Designing a minibinder against a bacterial AB hydrolase-1 domain-containing protein

Target sequence: MPYIQTNDSVQLYYRDWGTGAPVLFVSAWAFSGAMWEYQMLYLSNHGLRCIAFDRRGHGRSDDPGRGYDDIDRLSDDLAEVITRLDLRDLTLVGNSMGCGEIVHYLARHGTSRIARVVLVSGTTPGMLRSAENPQ

Starting binder: SRREEVRRFLRLAVKADAIVPIIVYDKATGRALVFLLVYRREGDRLRHVGQLVNDVPIRSGRELERLYYDVQNTVAFIRALGQ

Predicted structure:
Amino acid sequence: MPYIQTNDSVQLYYRDWGTGAPVLFVSAWAFSGAMWEYQMLYLSNHGLRCIAFDRRGHGRSDDPGRGYDDIDRLSDDLAEVITRLDLRDLTLVGNSMGCGEIVHYLARHGTSRIARVVLVSGTTPGMLRSAENPQ
Amino acid sequence: SRREEVRRFLRLAVKADAIVPIIVYDKATGRALVFLLVYRREGDRLRHVGQLVNDVPIRSGRELERLYYDVQNTVAFIRALGQ
């Protein structure tokens, strides 16, 4: 079942590709987890388990109409994905707004499940060329 | 020296078309690397013209959160200087 239900009954769609040490990607605002497909395809073919999910109100996930500006809620959604998939020794990778969600998650929930964090606060030229931004 | 490196970086950064911060934290070492990548526009492309790298101890998730926002504020300040 490609959904995780949050404790406020929001269904979050996720992708889980490959096997091995887990990597979880957290998207920029207005992007679904699909923005990571290039990275996930490459890394899952090189011995890593790659996970991305669609934030509430995005992609294939439910849109509850609220919670988009609540960093506690967004970080708790991230925690739900991490806990429900039982991710351990996890590498977290974020872009833009996803970075804020990740660091808030770490401050709020601790680092016990985490091995590594990669935060890309802006967009590199390679990401600009390979991603067609809908907006 | 480190002081000279920072000055050189700042001269490039205040004129940048883009500054991209990247933070890489490793729990096993308890350290984060902070990269500030500087780009200039050349036609329809961005060219990497310089960077600064710093290595910071991180003892908790709260310290990583603080580091993230300190980096954001530093970049905002550099951009304001270039106005």

All structures and binding outcomes here are computed predictions, not measurements.

1. What is the predicted verdict on Y25M with G61W? Detrimental. In the binder's first strand, M25 keeps the backbone hydrogen bond to target V117 but loses the tyrosine's packing against it. In the second helix, W61 reaches target L106, T111 and V117, yet binder R62 and E65 lose target A107, and E65 loses its hydrogen bond to target H104. The tryptophan may be crowding the helices apart. The starting design remains the current lead.

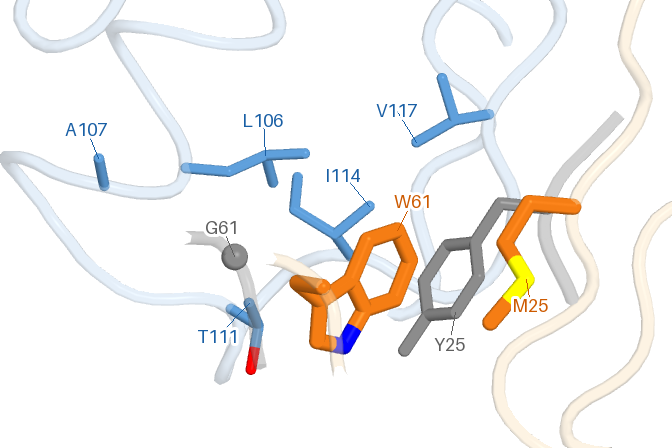
G61W and Y25M near target L106, A107, T111, I114 and V117, with old side chains gray, new ones orange and target residues blue. Throughout, dashed lines are the polar contacts of just the one model drawn; only those that persist from model to model count as bonds in the text.

2. Up, down or flat: predicted binding after P21M and L64M? Up. M21 keeps the proline's backbone hydrogen bond and packing with target S121, while helix residue 64 moves from target V117 to L106. Binder Y68 loses target G100, and Q72 loses its hydrogen bond to target S121, so the contacts do not explain the gain. Methionine may suit a strand better than proline, which lacks a backbone NH. Both substitutions enter the current lead.

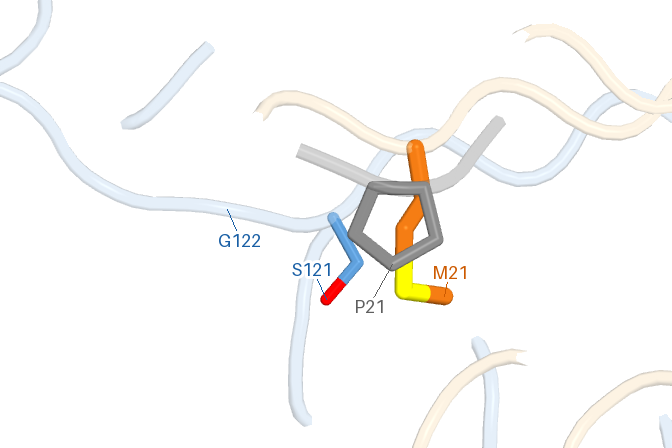
P21M beside target S121 and G122.

3. Is the I23W and G61W design predicted to bind the target worse? Yes, far worse. W23 preserves the strand's backbone bond and packing with target L119, and W61 lies against target L106, A107 and T111. Binder V75 gains target T123, but M21, V24 and R62 lose their packing with target S121, V118 and A107, respectively. The large rings may not fit, and both G61W designs so far cost R62 its contact.

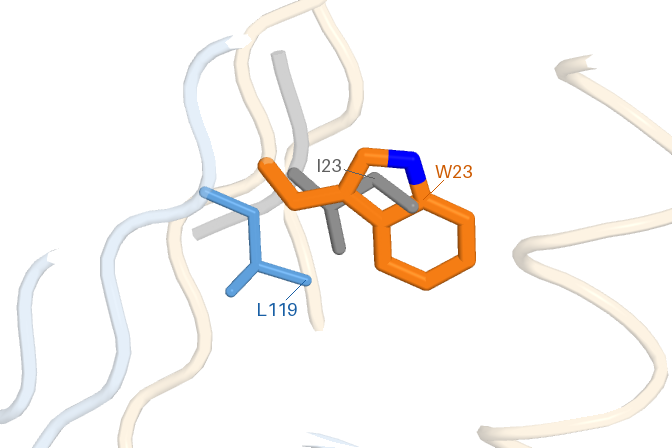
I23W beside target L119.

4. If we introduce V20I and V24F, should we expect the binder to improve? No, expect no meaningful change. In the first strand, V20 only grazes target S121, whereas I20 reaches target L128, and F24 rests on target V118 as valine does. Binder I19 and K27 gain hydrogen bonds to the backbone of target T123 and I114, while Y68 loses target L119. Larger hydrophobic residues seem tolerated here, but neither is kept.

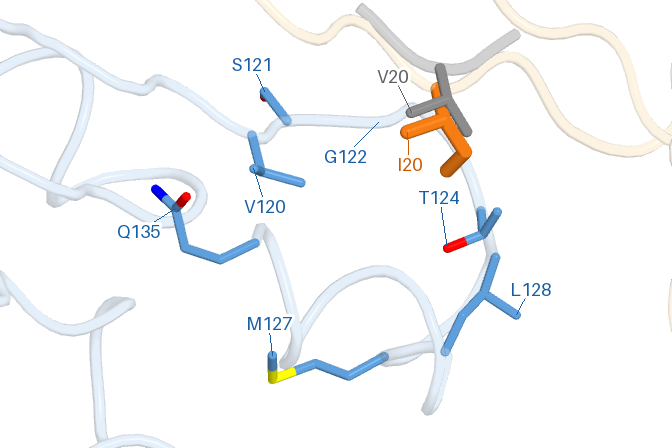
V20I among target V120, S121, G122, T124, M127, L128 and Q135.

5. Is predicted binding impaired by I22V and Y68F? No, it is preserved. Strand residue 22 still meets target V120, and helix residue 68 still covers target C99, V103 and L119. This mostly nonpolar patch appears to need neither the isoleucine's extra carbon nor the tyrosine's hydroxyl. The current lead is unchanged.

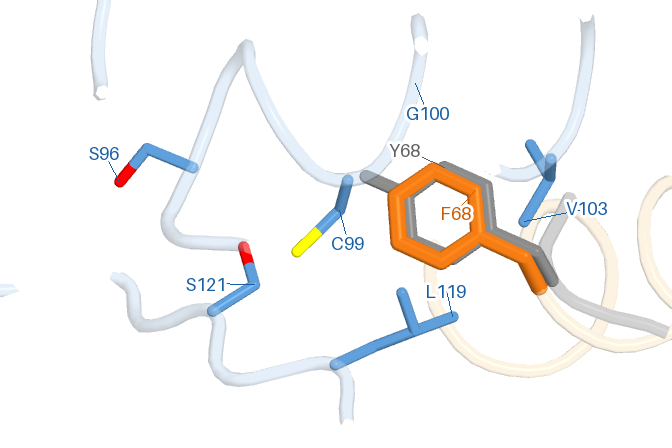
Y68F among target S96, C99, G100, V103, L119 and S121.

6. Can the M21N and Y25H design out-bind the current lead in the prediction? No, it falls short. N21 adds a side-chain hydrogen bond to target S121, and binder M64 and Y68 pick up target V117 and G100. H25, however, keeps only its backbone bond to target V117, losing the packing just as M25 does. The new polar bond may not repay the cost of shedding water, or the lost tyrosine may matter more.

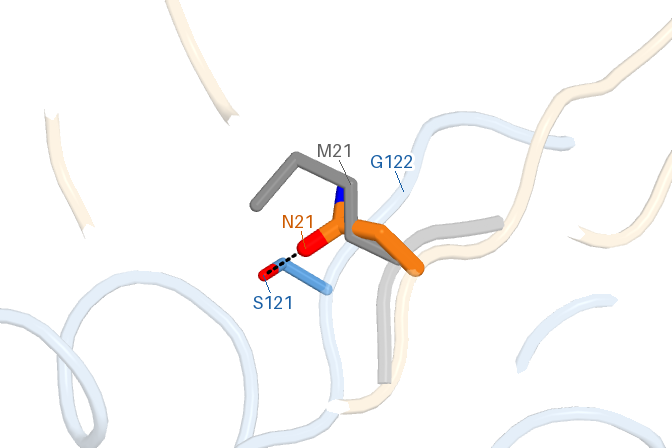
M21N beside target S121 and G122.

7. What is the computed verdict on Y25V with Y69H? Detrimental. V25 retains both the backbone bond and the packing with target V117. In the helix, Y69 only brushes target G100 and V103, and H69 has no lasting contact. Binder M64 gains target V103 and L119, and Q72 bonds to target S121 again, so the contacts leave the decline unexplained.

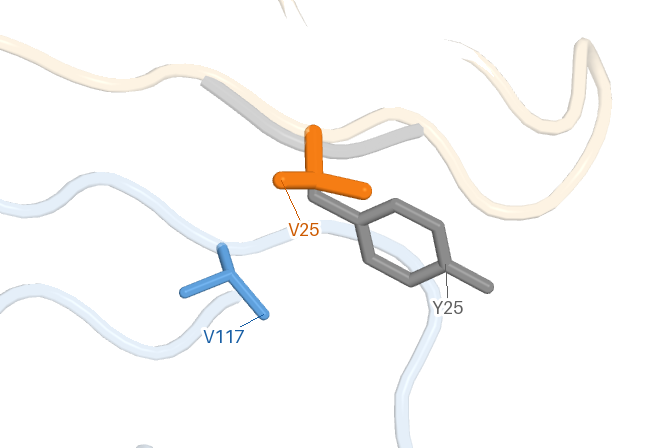
Y25V beside target V117.

8. Does predicted binding go up, go down or stay flat after V24E and Y68M? It goes down. E24 still lies against target V118, and M68 covers target C99, V103 and L119 while adding G100. Since the partners are retained, chemistry is the likelier cause: a carboxylate is a poor neighbor for a nonpolar valine, although the loss of the ring at 68 could also contribute.

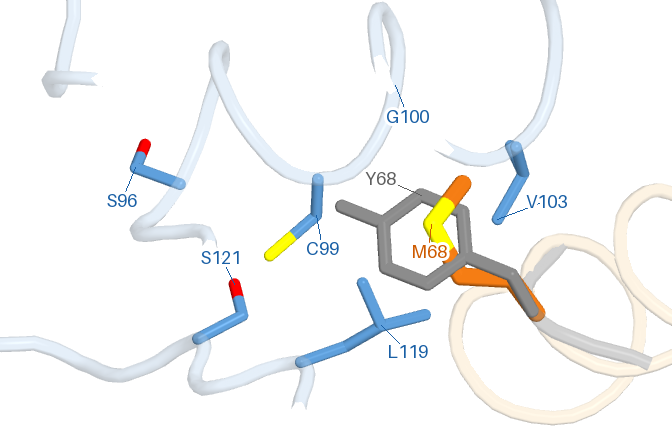
Y68M among target S96, C99, G100, V103, L119 and S121.

9. Is the E65I and Y68Q design expected to bind worse? Yes, much worse. Both positions are in the second helix. I65 touches target V103, H104 and A107 but cannot make the glutamate's hydrogen bond to H104. Q68 keeps target C99 and V103 and loses L119, while binder M64 gains target V103. A polar amide probably sits badly in the hydrophobic patch that the tyrosine covers.

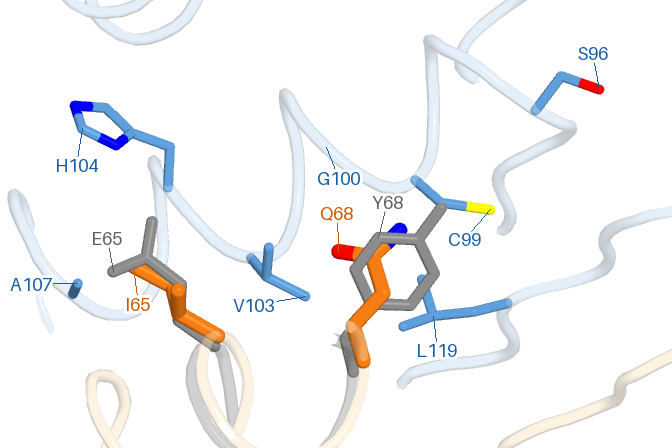
Y68Q and E65I near target S96, C99, G100, V103, H104, A107 and L119.

10. With R62F and E65D, should we expect improvement? No, expect a decline. F62 meets target A107 as the arginine does. D65 keeps the negative charge but is shorter, and it retains only target V103, losing A107 and the hydrogen bond to H104. Reduced reach could be responsible, but so could an aromatic ring replacing a charged residue on the binder's helix.

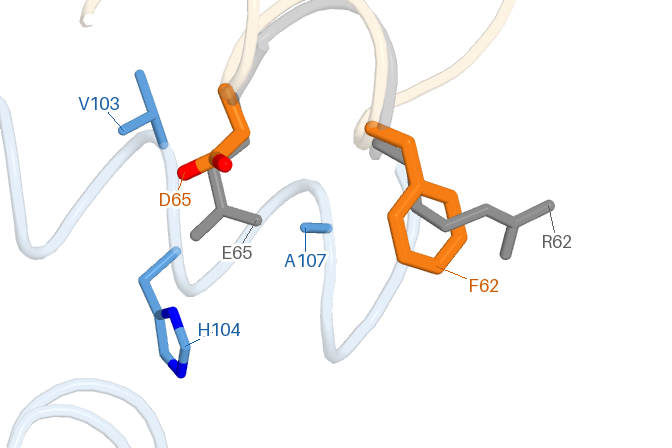
E65D and R62F near target V103, H104 and A107.

11. Do Y25R and Y68H impair predicted binding? Yes, severely. In the current lead, these tyrosines cover target V117 from the strand and target C99, V103 and L119 from the helix. The new design cannot be placed reliably on the target, so its contacts are unknown. Bringing a charge and a polar ring to these nonpolar surfaces plausibly undermines the interface.

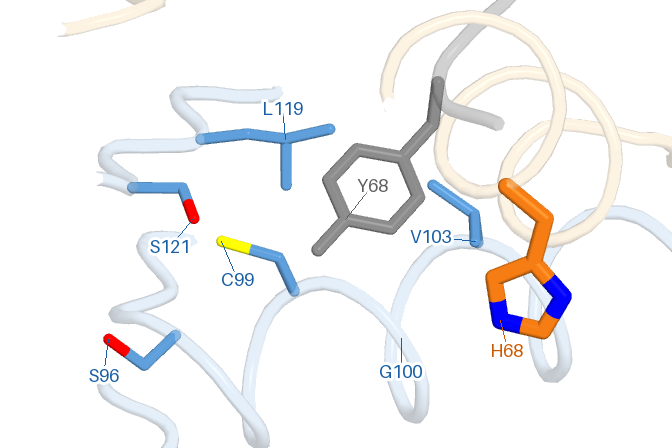
Y68H, with the variant laid onto the earlier design's pose, near target S96, C99, G100, V103, L119 and S121.

12. Can E65I with Y69T give stronger predicted binding than the current lead? No, it falls short. I65 again touches target V103, H104 and A107 without a hydrogen bond, and T69 gives up the tyrosine's light touch on the target helix. Binder M64 gains target V103, but Y68 loses L119. Both replacements of Y69 come with declines, hinting that it matters more than its contacts suggest, though neither is made alone.

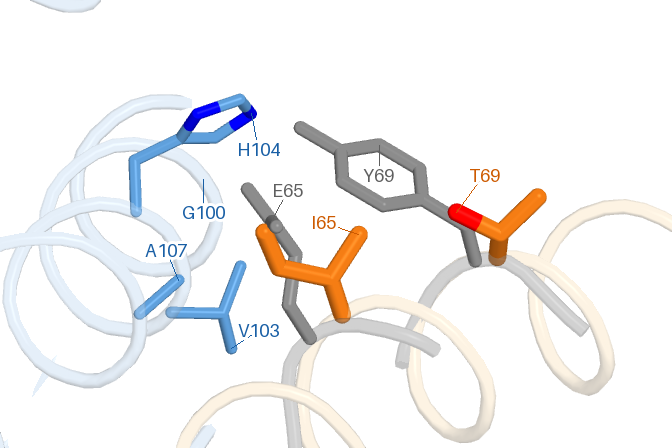
E65I and Y69T near target G100, V103, H104 and A107.

13. What is the modelled verdict on K27T with M64W? Strongly detrimental. In the binder's loop, K27 hydrogen-bonds to the backbone of target T111 and S112, whereas the shorter T27 bonds to I114 and A115. W64 spreads from target L106 onto V103, V117 and L119, and binder I19 gains a backbone bond to target T123, but R62 loses target A107. The tryptophan may overfill the space between the target's helix and strand, or the lysine's reach may be missed.

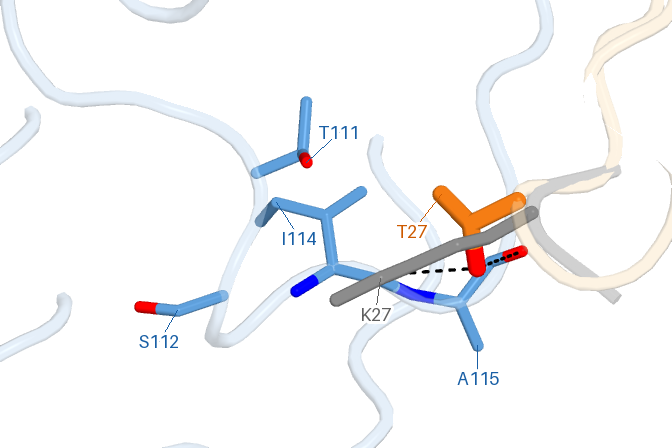
K27T beside target T111, S112, I114 and A115.

14. Up, down or flat: computed binding after E65K and Y68M? Flat. K65 loses the hydrogen bond to target H104 but lies along V103, H104 and A107, and binder Y69 now bonds to H104 instead. M68 again covers target C99, G100, V103 and L119. Position 65 apparently need not be acidic, and the tolerance of Y68M here points toward V24E as the problem in design 8. The current lead stays.

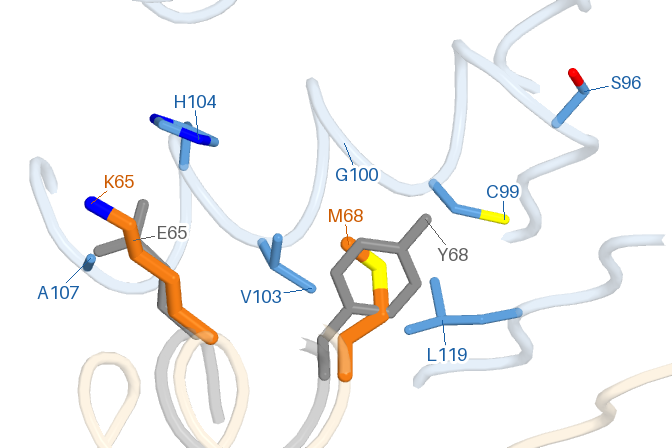
Y68M and E65K near target S96, C99, G100, V103, H104, A107 and L119.

15. Is the Q51E and T74P design predicted to bind worse? No, better. Position 51, in the third strand, has no persistent target contact before or after. In the third helix, P74 settles against target T123, where threonine has no stable partner. Binder I19 gains a backbone bond to target T123 and M21 extends over target G122 and T123, while V24 loses target V118. Proline may help seat this end of the interface, though an indirect effect of E51 is possible. Both substitutions join the current lead.

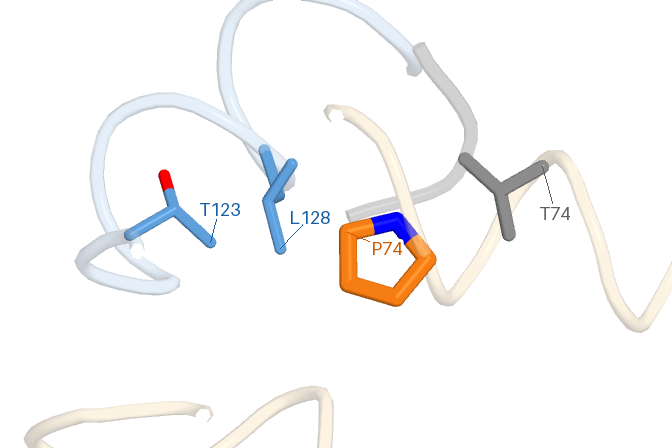
T74P near target T123 and L128, with the old binder laid onto the new pose.

16. If we introduce M21P and M64L, should we expect a better binder? No, expect a decline. These restore the starting residues. P21 still hydrogen-bonds to target S121 but loses the methionine's packing across S121, G122 and T123, and L64 returns from target L106 to V117. The pose shifts: binder V24 regains target V118, while I19 and P74 lose target T123. This supports the methionine pair without separating their contributions.

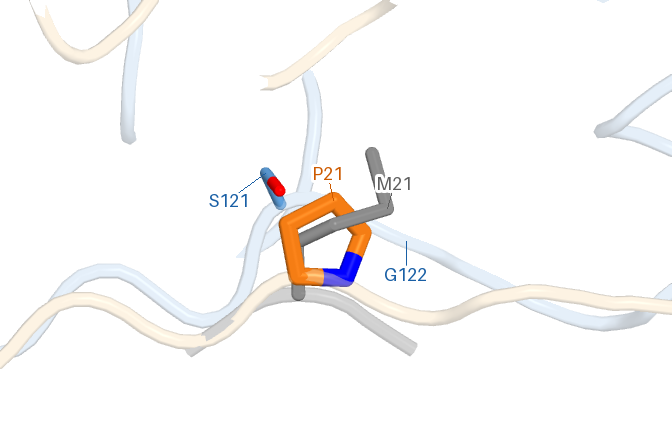
M21P near target S121 and G122, with the old binder laid onto the new pose.

17. Is computed binding impaired by M21Y and Q72F? Yes, greatly. Y21 keeps the backbone bond and packing at target S121 and still touches G122, but loses T123. In the current lead, helix residue Q72 hydrogen-bonds to target S121; F72 cannot, and finds no other steady partner. Rigid rings may fit these small, partly polar target residues less well than flexible side chains do.

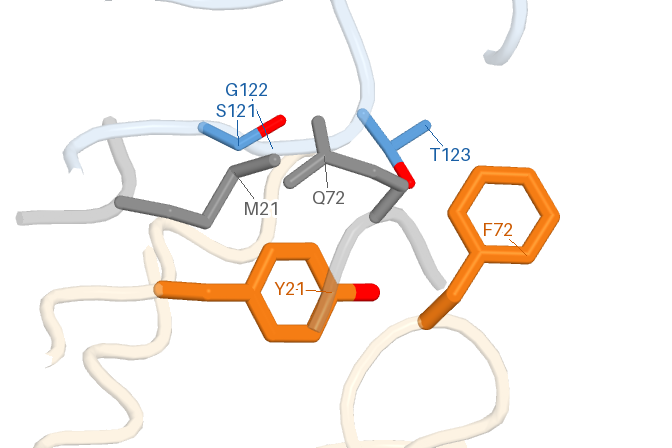
M21Y and Q72F near target S121, G122 and T123.

18. Is the V14Y and I23W design predicted to out-bind the current lead? No, it falls short. In the first helix, Y14 keeps the backbone's hydrogen bond to target R129, adds packing with R129 and N133, and bonds to N133. W23 keeps the isoleucine's contacts with target L119, but binder Q72 loses its bond to target S121. Both I23W designs decline, suggesting that tryptophan is too bulky at the center of the strand.

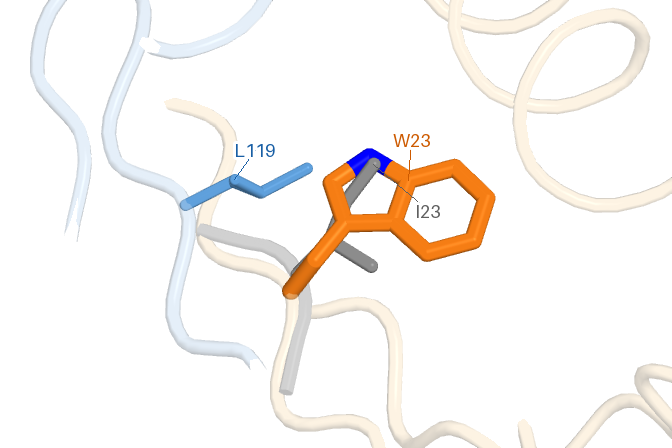
I23W beside target L119.

19. What is the predicted verdict on A16W with E65S? Neutral. In a binder loop, A16 just skims target P125, whereas W16 spreads over T123, T124, P125 and L128. S65 keeps only target V103, losing H104 and A107, and binder Y69 gains target V103. A gain in the loop may offset a loss in the helix, or both may matter little. Neither substitution is kept.

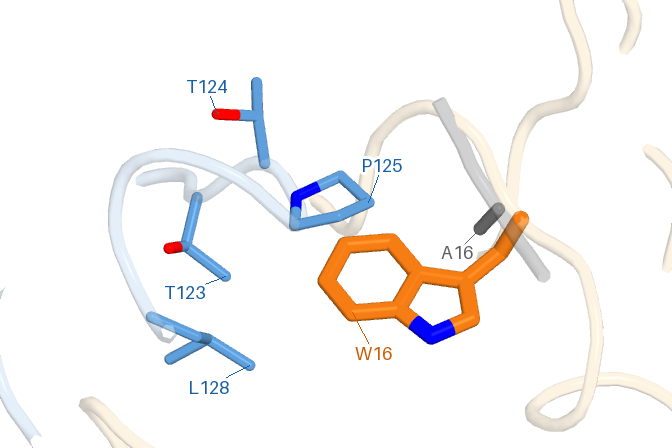
A16W near target T123, T124, P125 and L128.

The best design overall is design 15, which carries P21M, L64M, Q51E and T74P. It is predicted to bind far better than the starting binder, with a confidently modelled interface.

Final sequence: SRREEVRRFLRLAVKADAIVMIIVYDKATGRALVFLLVYRREGDRLRHVGELVNDVPIRSGREMERLYYDVQNPVAFIRALGQ

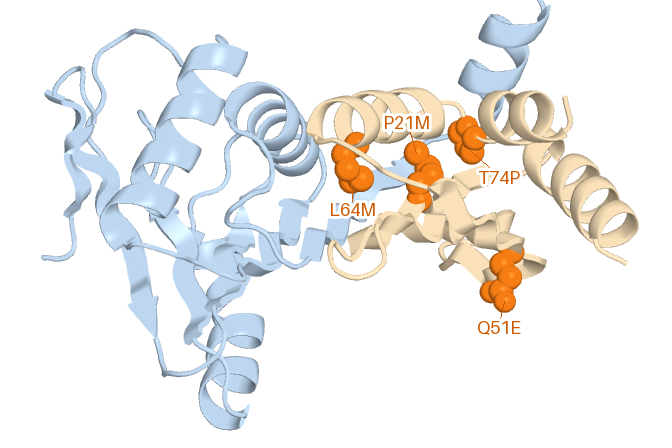
The whole final complex, with the target pale blue, the binder pale orange and side chains that differ from the start as orange spheres.

What does this target want from a binder? The predictions favor a strand that pairs with the target's own, with backbone hydrogen bonds from binder I19, M21, I23 and Y25 to target T123, S121, L119 and V117. They favor flexible methionine at 21, modest hydrophobic side chains at 22 and 23, a nonpolar residue at 24 and tyrosine at 25. At one end, the long K27 reaches the backbone of the target loop around T111. At the other, P74 rests on target T123.

In the binder's second helix, the predictions favor methionine at 64 against target L106, and a large hydrophobic residue at 68 over target C99, V103 and L119, where tyrosine, phenylalanine or methionine can serve. They also support retaining R62, Y69 and Q72. E65 bonds to target H104, but designs with lysine or serine there hold level, while those with isoleucine or aspartate decline.

Because substitutions come in pairs, the warnings about single positions are inferences. The predictions disfavor tryptophan at 23, 61 or 64, glutamate at 24, replacing Y25, and glutamine or histidine at 68. Added bulk often brings new contacts without better predicted binding, so the models appear to favor side chains that fit the available space and leave the strand pairing and helix packing intact.